Biochemist: The starting design is a nanobody against a DUF4828 domain-containing protein from Enterococcus.

The target is: MKKKQEKSFDPSQYQGVWSFIDDNQQNEQLRVSPTFDFSINDHSLGTTLIELNEQQLIVRDHYGYYLTLSYEKMTFYDESTDSTYQIKKIGH

The nanobody, numbered sequentially along its chain, is: DVQLQASGGGSVQAGGSLRLSCVASQNVYSFIPMGWYRQVPGSQRERVALIIGSQTRYAGSVEGRFTISRDNAKNSIYLQMNNLKPEDSAVYYCRAKDDKAYWGQGTQVTVSS

Modelled complex:
Amino acid sequence: MKKKQEKSFDPSQYQGVWSFIDDNQQNEQLRVSPTFDFSINDHSLGTTLIELNEQQLIVRDHYGYYLTLSYEKMTFYDESTDSTYQIKKIGH
Amino acid sequence: DVQLQASGGGSVQAGGSLRLSCVASQNVYSFIPMGWYRQVPGSQRERVALIIGSQTRYAGSVEGRFTISRDNAKNSIYLQMNNLKPEDSAVYYCRAKDDKAYWGQGTQVTVSS
């Protein structure tokens, strides 16, 4: 009898388009691709996947800064600016 | 609001070790950035160590000597400081970055040559 391995969560919960208000009170869009690459305003950040679980998605950008999408708190943390943003999913 | 209390400071000779503790008043999720900062009089606070989930980052001046860790069951983070140098003398603060920065009270570390 073959063992089945079931995921405890669906990683696609992070994928799609998220909106947030930046430090200059501008509306921004964060896109998370099917391969978990982050883009802001259609510019890829060249990210590498570091950690992926039900509570959070952590990537590292081209300059080596951590970027964290917390599904539990619905926040986006950017280490380079030490900023935490509330996010809402708005599409794909 | 999160209340943080840092402890474990003290005086030690160069080459010695200390372990700082920081306990939170309520459950702080493991994905919230937490860290240790230090400050000498007349200078800005500098980040010494950061922990986000299972990931850690250190200031270059302490890498290889300091280790940050988290114990979620005790709502605590720690800083193990080994091979201490006089330039490590400072007031050490723990920090949690949620919607804003929450700071613990400082604990003094003094390293004598």

How does it sit?

Structural biologist: The structures and all effects on binding are computed, not measured. It lies mainly against the target's strands. CDR2 meets target Glu51, Tyr66, Tyr77 and Glu79, and framework Arg47 also pairs with Glu79. CDR1 rests on Tyr77 and around Lys73, while CDR3 forms salt bridges with Asp82 and Lys73.

Biochemist: How would you characterise the mutant with valine in place of Ile52, glutamate in place of Thr56 and glutamine in place of Arg57?

Structural biologist: In CDR2, Ile52 lies against target Tyr66 and Tyr77, Thr56 grazes Tyr66, and Arg57 bonds to Glu79 and the Gly64 backbone. Predicted binding is greatly impaired, with no reliable pose. Losing the salt bridge while adding an acid may hurt, but the mutations cannot be separated.

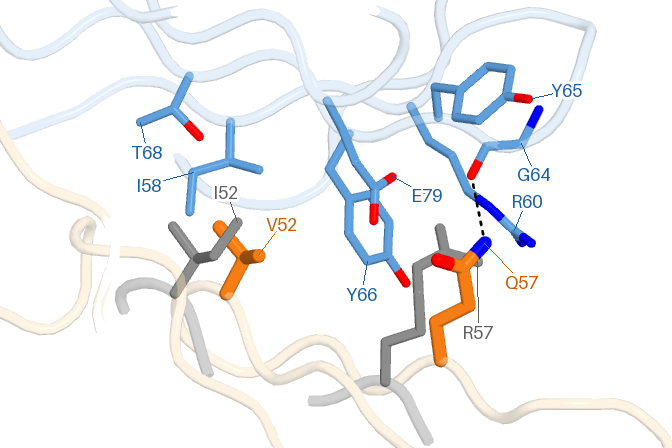
Glutamine in place of Arg57 and valine in place of Ile52 near target Tyr66 and Glu79, with old side chains gray, new ones orange and target residues blue. In every panel, a dashed line is a polar contact in that particular model; the text follows the consensus of the predictions, so the two can differ.

Biochemist: Is aspartate in place of Tyr29 an upgrade?

Structural biologist: This CDR1 tyrosine has no stable target contact. Yes, it's a predicted upgrade, and becomes the parent for subsequent mutants. Aspartate has no stable contact either, but binder Ile32 gains target Thr68 and Tyr77 as binder Phe31 leaves Gln56, Glu72 and Lys73, suggesting a loop shift.

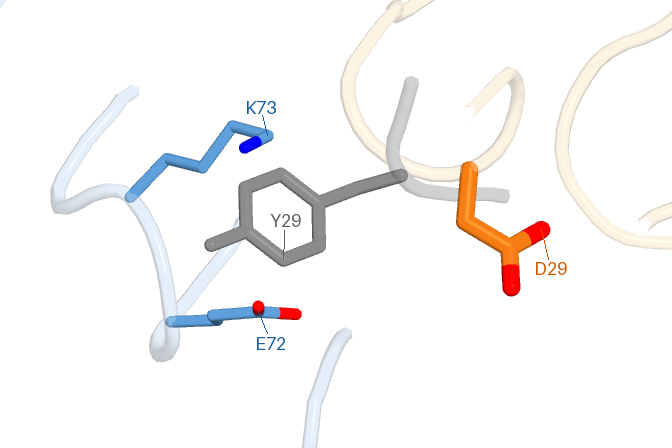
Aspartate in place of Tyr29, with target Glu72 and Lys73.

Biochemist: With methionine in place of Phe31, does it bind better or less well than the parent?

Structural biologist: Phe31, in CDR1, now lacks a consistent partner. The mutant is predicted to bind far less well, and has no dependable pose. Contacts don't explain this; perhaps the ring supports the loop.

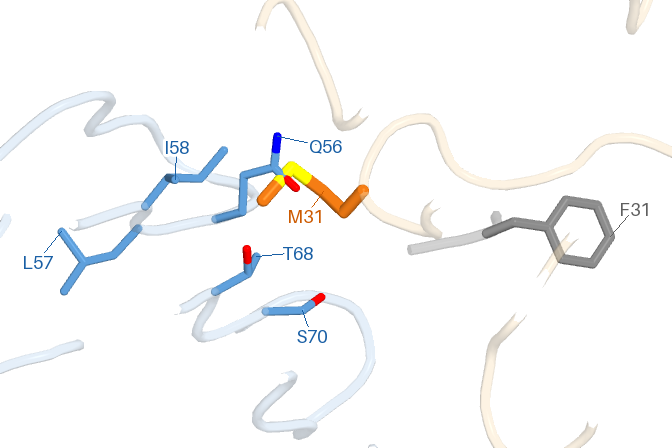
Methionine in place of Phe31, laid onto the parent's pose near target Gln56, Thr68 and Ser70.

Biochemist: Characterise serine in place of Gly53, histidine in place of Gln55 and lysine in place of Arg57, together.

Structural biologist: In CDR2, Gly53 only brushes target Glu51, Gln56 and Ile58. Binder Gln55 contacts Ile50, Glu51 and Tyr66, and Arg57 holds Glu79 and Gly64. Predicted binding improves, making this the parent. Histidine and lysine keep those partners, while serine adds a hydrogen bond to Glu51. That may help, though all three changed at once.

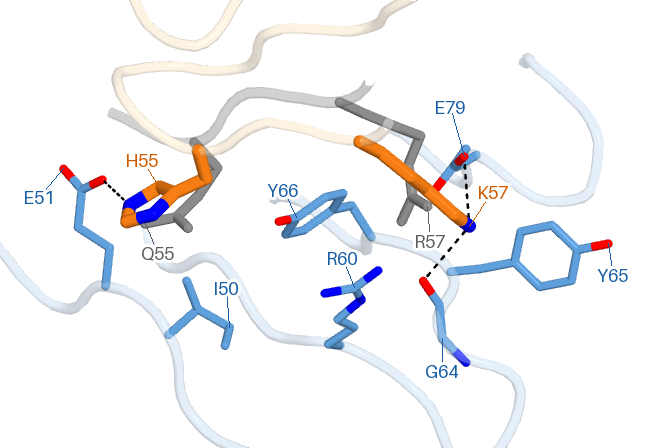
Lysine in place of Arg57 and histidine in place of Gln55, with target Glu51, Tyr66 and Glu79.

Biochemist: Is asparagine in place of Ser53 an upgrade?

Structural biologist: That serine hydrogen-bonds to target Glu51. No, it's a large predicted downgrade. Asparagine keeps the bond, but binder Ser30 loses one to target Gln56. The larger side chain may fit poorly.

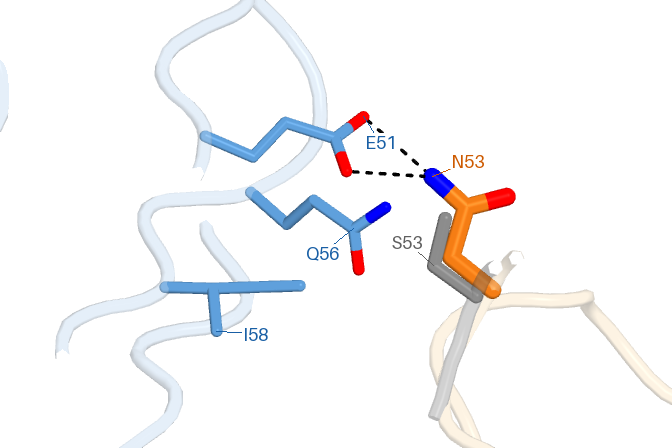
Asparagine in place of Ser53, with target Glu51, Gln56 and Ile58.

Biochemist: How well does it bind with alanine in place of Ser53?

Structural biologist: Serine's partner is again target Glu51. The mutant is expected to bind less well. Alanine loses the bond and only skims the surface. Taken with asparagine, this suggests the position needs both small size and a hydrogen-bond donor.

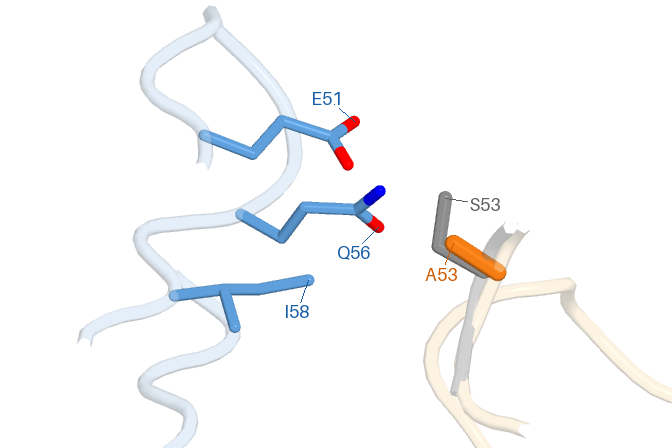
Alanine in place of Ser53, with target Glu51, Gln56 and Ile58.

Biochemist: What is the outcome of serine in place of Lys57?

Structural biologist: This CDR2 lysine forms a salt bridge with target Glu79 and bonds to the Gly64 backbone, despite target Arg60 nearby. Modelled binding is severely impaired. Serine touches Tyr66 and hydrogen-bonds to Glu79, but loses the bridge and backbone bond, so charge and reach probably matter.

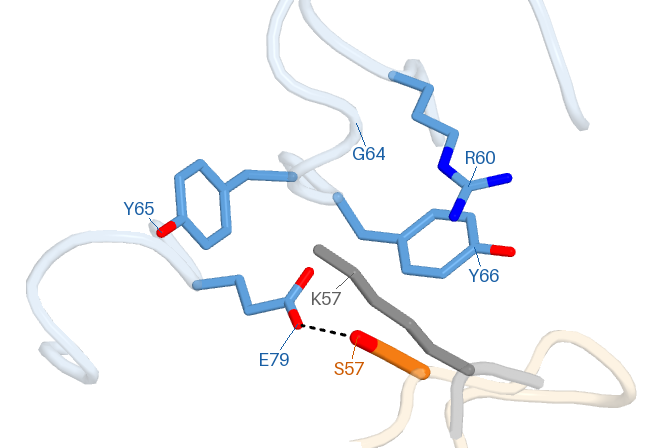
Serine in place of Lys57, with target Gly64, Tyr66 and Glu79.

Biochemist: Is it an upgrade to combine aspartate in place of Ser30, serine in place of Pro33 and threonine in place of Ser53?

Structural biologist: In CDR1, Ser30 bonds to target Gln56 and Pro33 rests on Tyr77; in CDR2, Ser53 bonds to Glu51. No, it's a steep predicted downgrade. Aspartate makes a backbone hydrogen bond with target Lys73, threonine keeps Glu51, and Ser33 hardly reaches Tyr77. Lost packing on that ring is one possible cause.

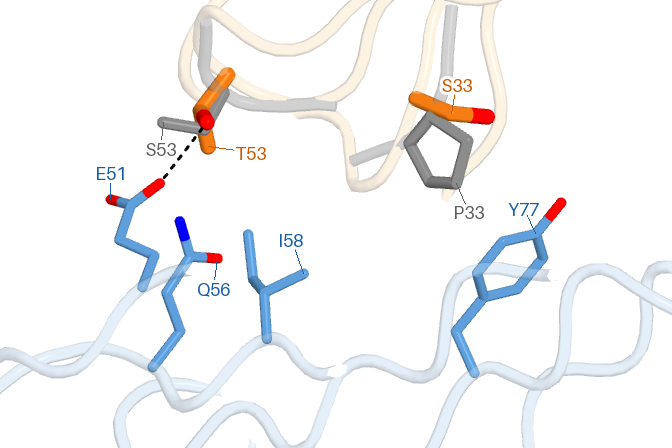
Threonine in place of Ser53 and serine in place of Pro33, with target Glu51 and Tyr77.

Biochemist: How does binding compare with arginine in place of Ser30, tyrosine in place of Phe31 and arginine in place of Lys57?

Structural biologist: Ser30 bonds to target Gln56, Phe31 in this parent touches Gln56, Ser70 and Lys73, and Lys57 holds Glu79, Gly64 and Tyr66. The mutant is predicted to bind much less well. Arg30 merely grazes target Glu51, Tyr31 bonds to target Gln55, and Arg57 keeps the salt bridge but leaves Tyr66. No single mutation can be blamed.

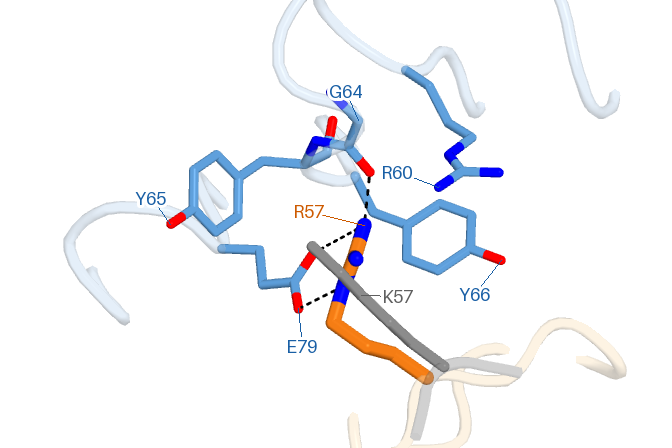
Arginine in place of Lys57, with target Gly64, Tyr66 and Glu79.

Biochemist: Characterise isoleucine in place of Val28.

Structural biologist: Val28, in CDR1, makes no lasting target contact. Predicted binding improves, and this becomes the parent. Isoleucine makes none either, but binder Ile32 regains target Thr68 and Tyr77, binder Lys97 bonds to Thr84, and CDR1 releases Gln56. The extra bulk may reposition the loop.

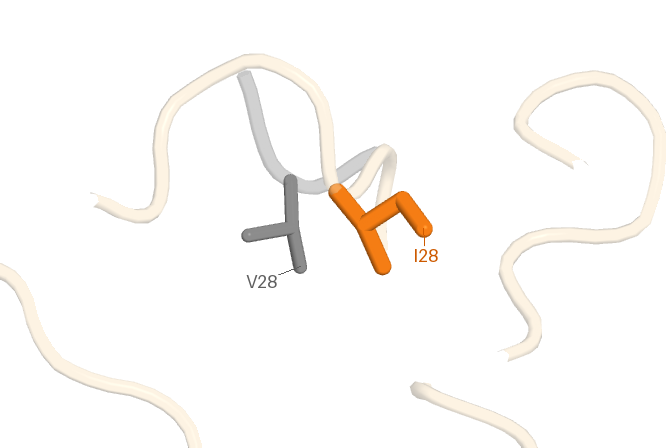
Isoleucine in place of Val28, with no target residue near enough to draw.

Biochemist: Is threonine in place of Ser30 an upgrade?

Structural biologist: Ser30 now just brushes target Lys73. No, it's a predicted downgrade. Threonine bonds to target Gln56, but binder Ile32 loses its packing and binder Asp29 approaches the like-charged Glu72. The bond may not repay that rearrangement.

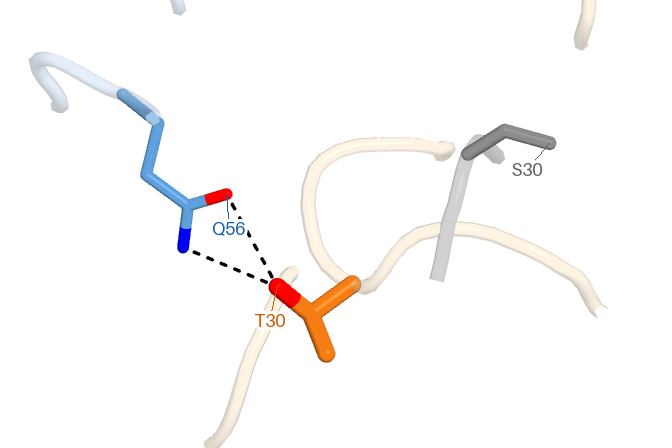
Threonine in place of Ser30 near target Gln56, with the parent laid onto the mutant's pose.

Biochemist: Does lysine in place of Leu50 make it bind better or less well?

Structural biologist: Leu50, in CDR2, lies against target Glu79. The prediction is far weaker binding. Lysine gains a salt bridge there, while binder Thr56 loses its backbone bond to Tyr66. With binder Arg47 and Lys57 already on Glu79, another positive charge may crowd the site.

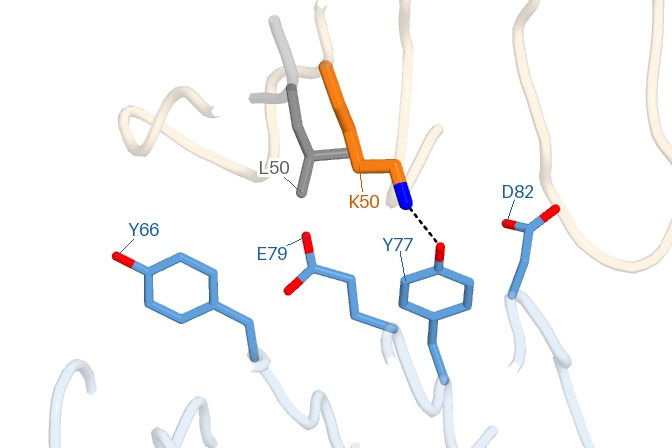
Lysine in place of Leu50, with target Tyr66, Tyr77 and Glu79.

Biochemist: What is the outcome of tyrosine in place of His55?

Structural biologist: This CDR2 histidine touches target Ile50 and Tyr66 and bonds to Glu51. Computed binding is impaired. Tyrosine keeps those partners and adds target Ile58 and a bond to the Ile50 backbone, so contacts don't explain the decline.

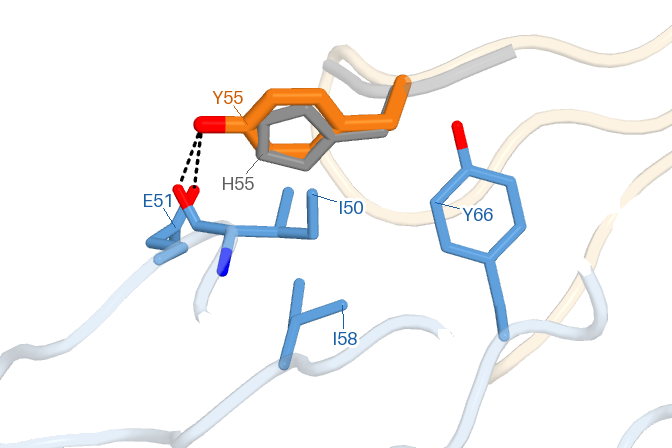
Tyrosine in place of His55, with target Ile50, Glu51, Ile58 and Tyr66.

Biochemist: Is tyrosine in place of Asp99 an upgrade?

Structural biologist: Asp99, in CDR3, scarcely meets target Thr84. No, it's predicted to be a sideways move, so the parent stays. Tyrosine spreads over target Thr75, Thr84, Tyr85 and Gln86, apparently for little benefit.

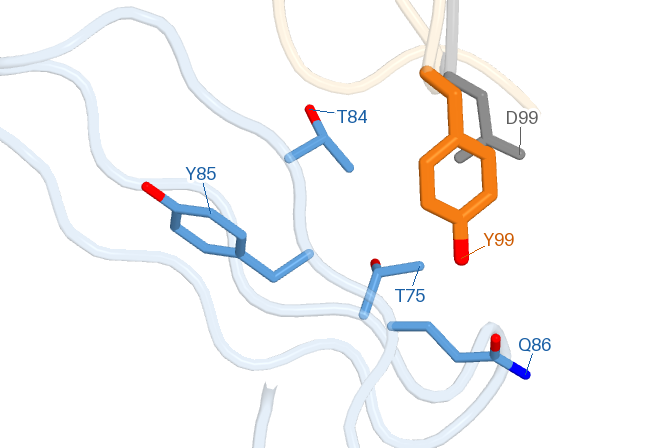
Tyrosine in place of Asp99, with target Thr75, Thr84, Tyr85 and Gln86.

Biochemist: How well does it bind with lysine in place of Ile32?

Structural biologist: This CDR1 isoleucine sits on target Thr68 and Tyr77. The mutant is expected to bind far less well. Lysine only skims target Tyr77 and Thr84, suggesting that a charged, flexible chain cannot replace the hydrophobic packing.

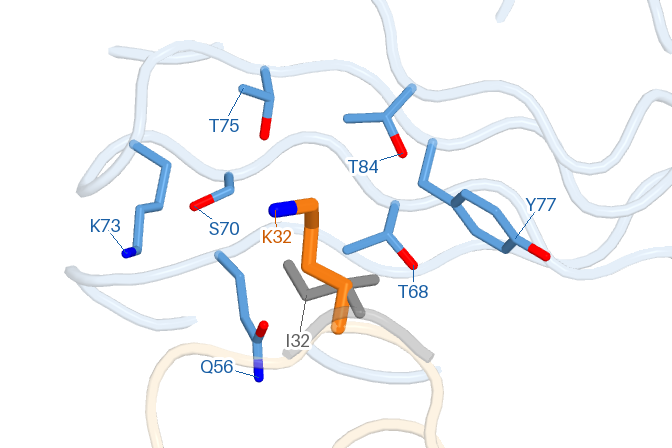
Lysine in place of Ile32, with target Thr68, Tyr77 and Thr84.

Biochemist: Characterise leucine in place of Ser30.

Structural biologist: The serine lightly touches target Lys73. Predicted binding is impaired. Leucine finds no stable partner, binder Ile32 loses its packing and binder Asp29 nears target Glu72. As with threonine, a larger residue seems to displace the loop.

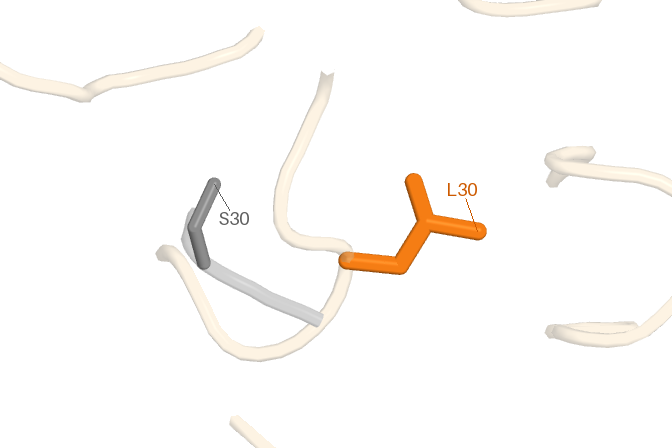
Leucine in place of Ser30, with the parent laid onto the mutant's pose and no target residue near enough to draw.

Biochemist: Which design is best overall?

Structural biologist: The one carrying Ile28, Asp29, Ser53, His55 and Lys57. It is predicted to bind far better than the start, with a confidently modelled interface.

Its sequence is: DVQLQASGGGSVQAGGSLRLSCVASQNIDSFIPMGWYRQVPGSQRERVALIISSHTKYAGSVEGRFTISRDNAKNSIYLQMNNLKPEDSAVYYCRAKDDKAYWGQGTQVTVSS

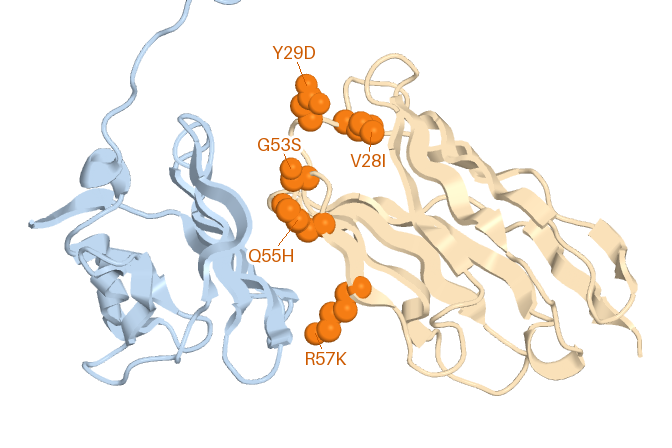
The final complex, with the target pale blue, the binder pale orange and side chains that differ from the start as orange spheres.

Biochemist: What does this target want from a binder?

Structural biologist: The predictions favor positive side chains facing its acids: binder Arg47 and Lys57 at Glu79, and Arg95 and Lys97 at Asp82. They favor nonpolar packing from binder Ile32, Pro33 and Ile52 around target Tyr77, with a small donor, Ser53, and His55 bonding to target Glu51. Binder Ile28 and Asp29 appear to help indirectly.

They argue against lysine at binder positions 32 or 50, a short neutral residue at 57, more bulk at 30, 53 or 55, and methionine at 31. Added contacts alone do not ensure better predicted binding, especially when existing packing is lost.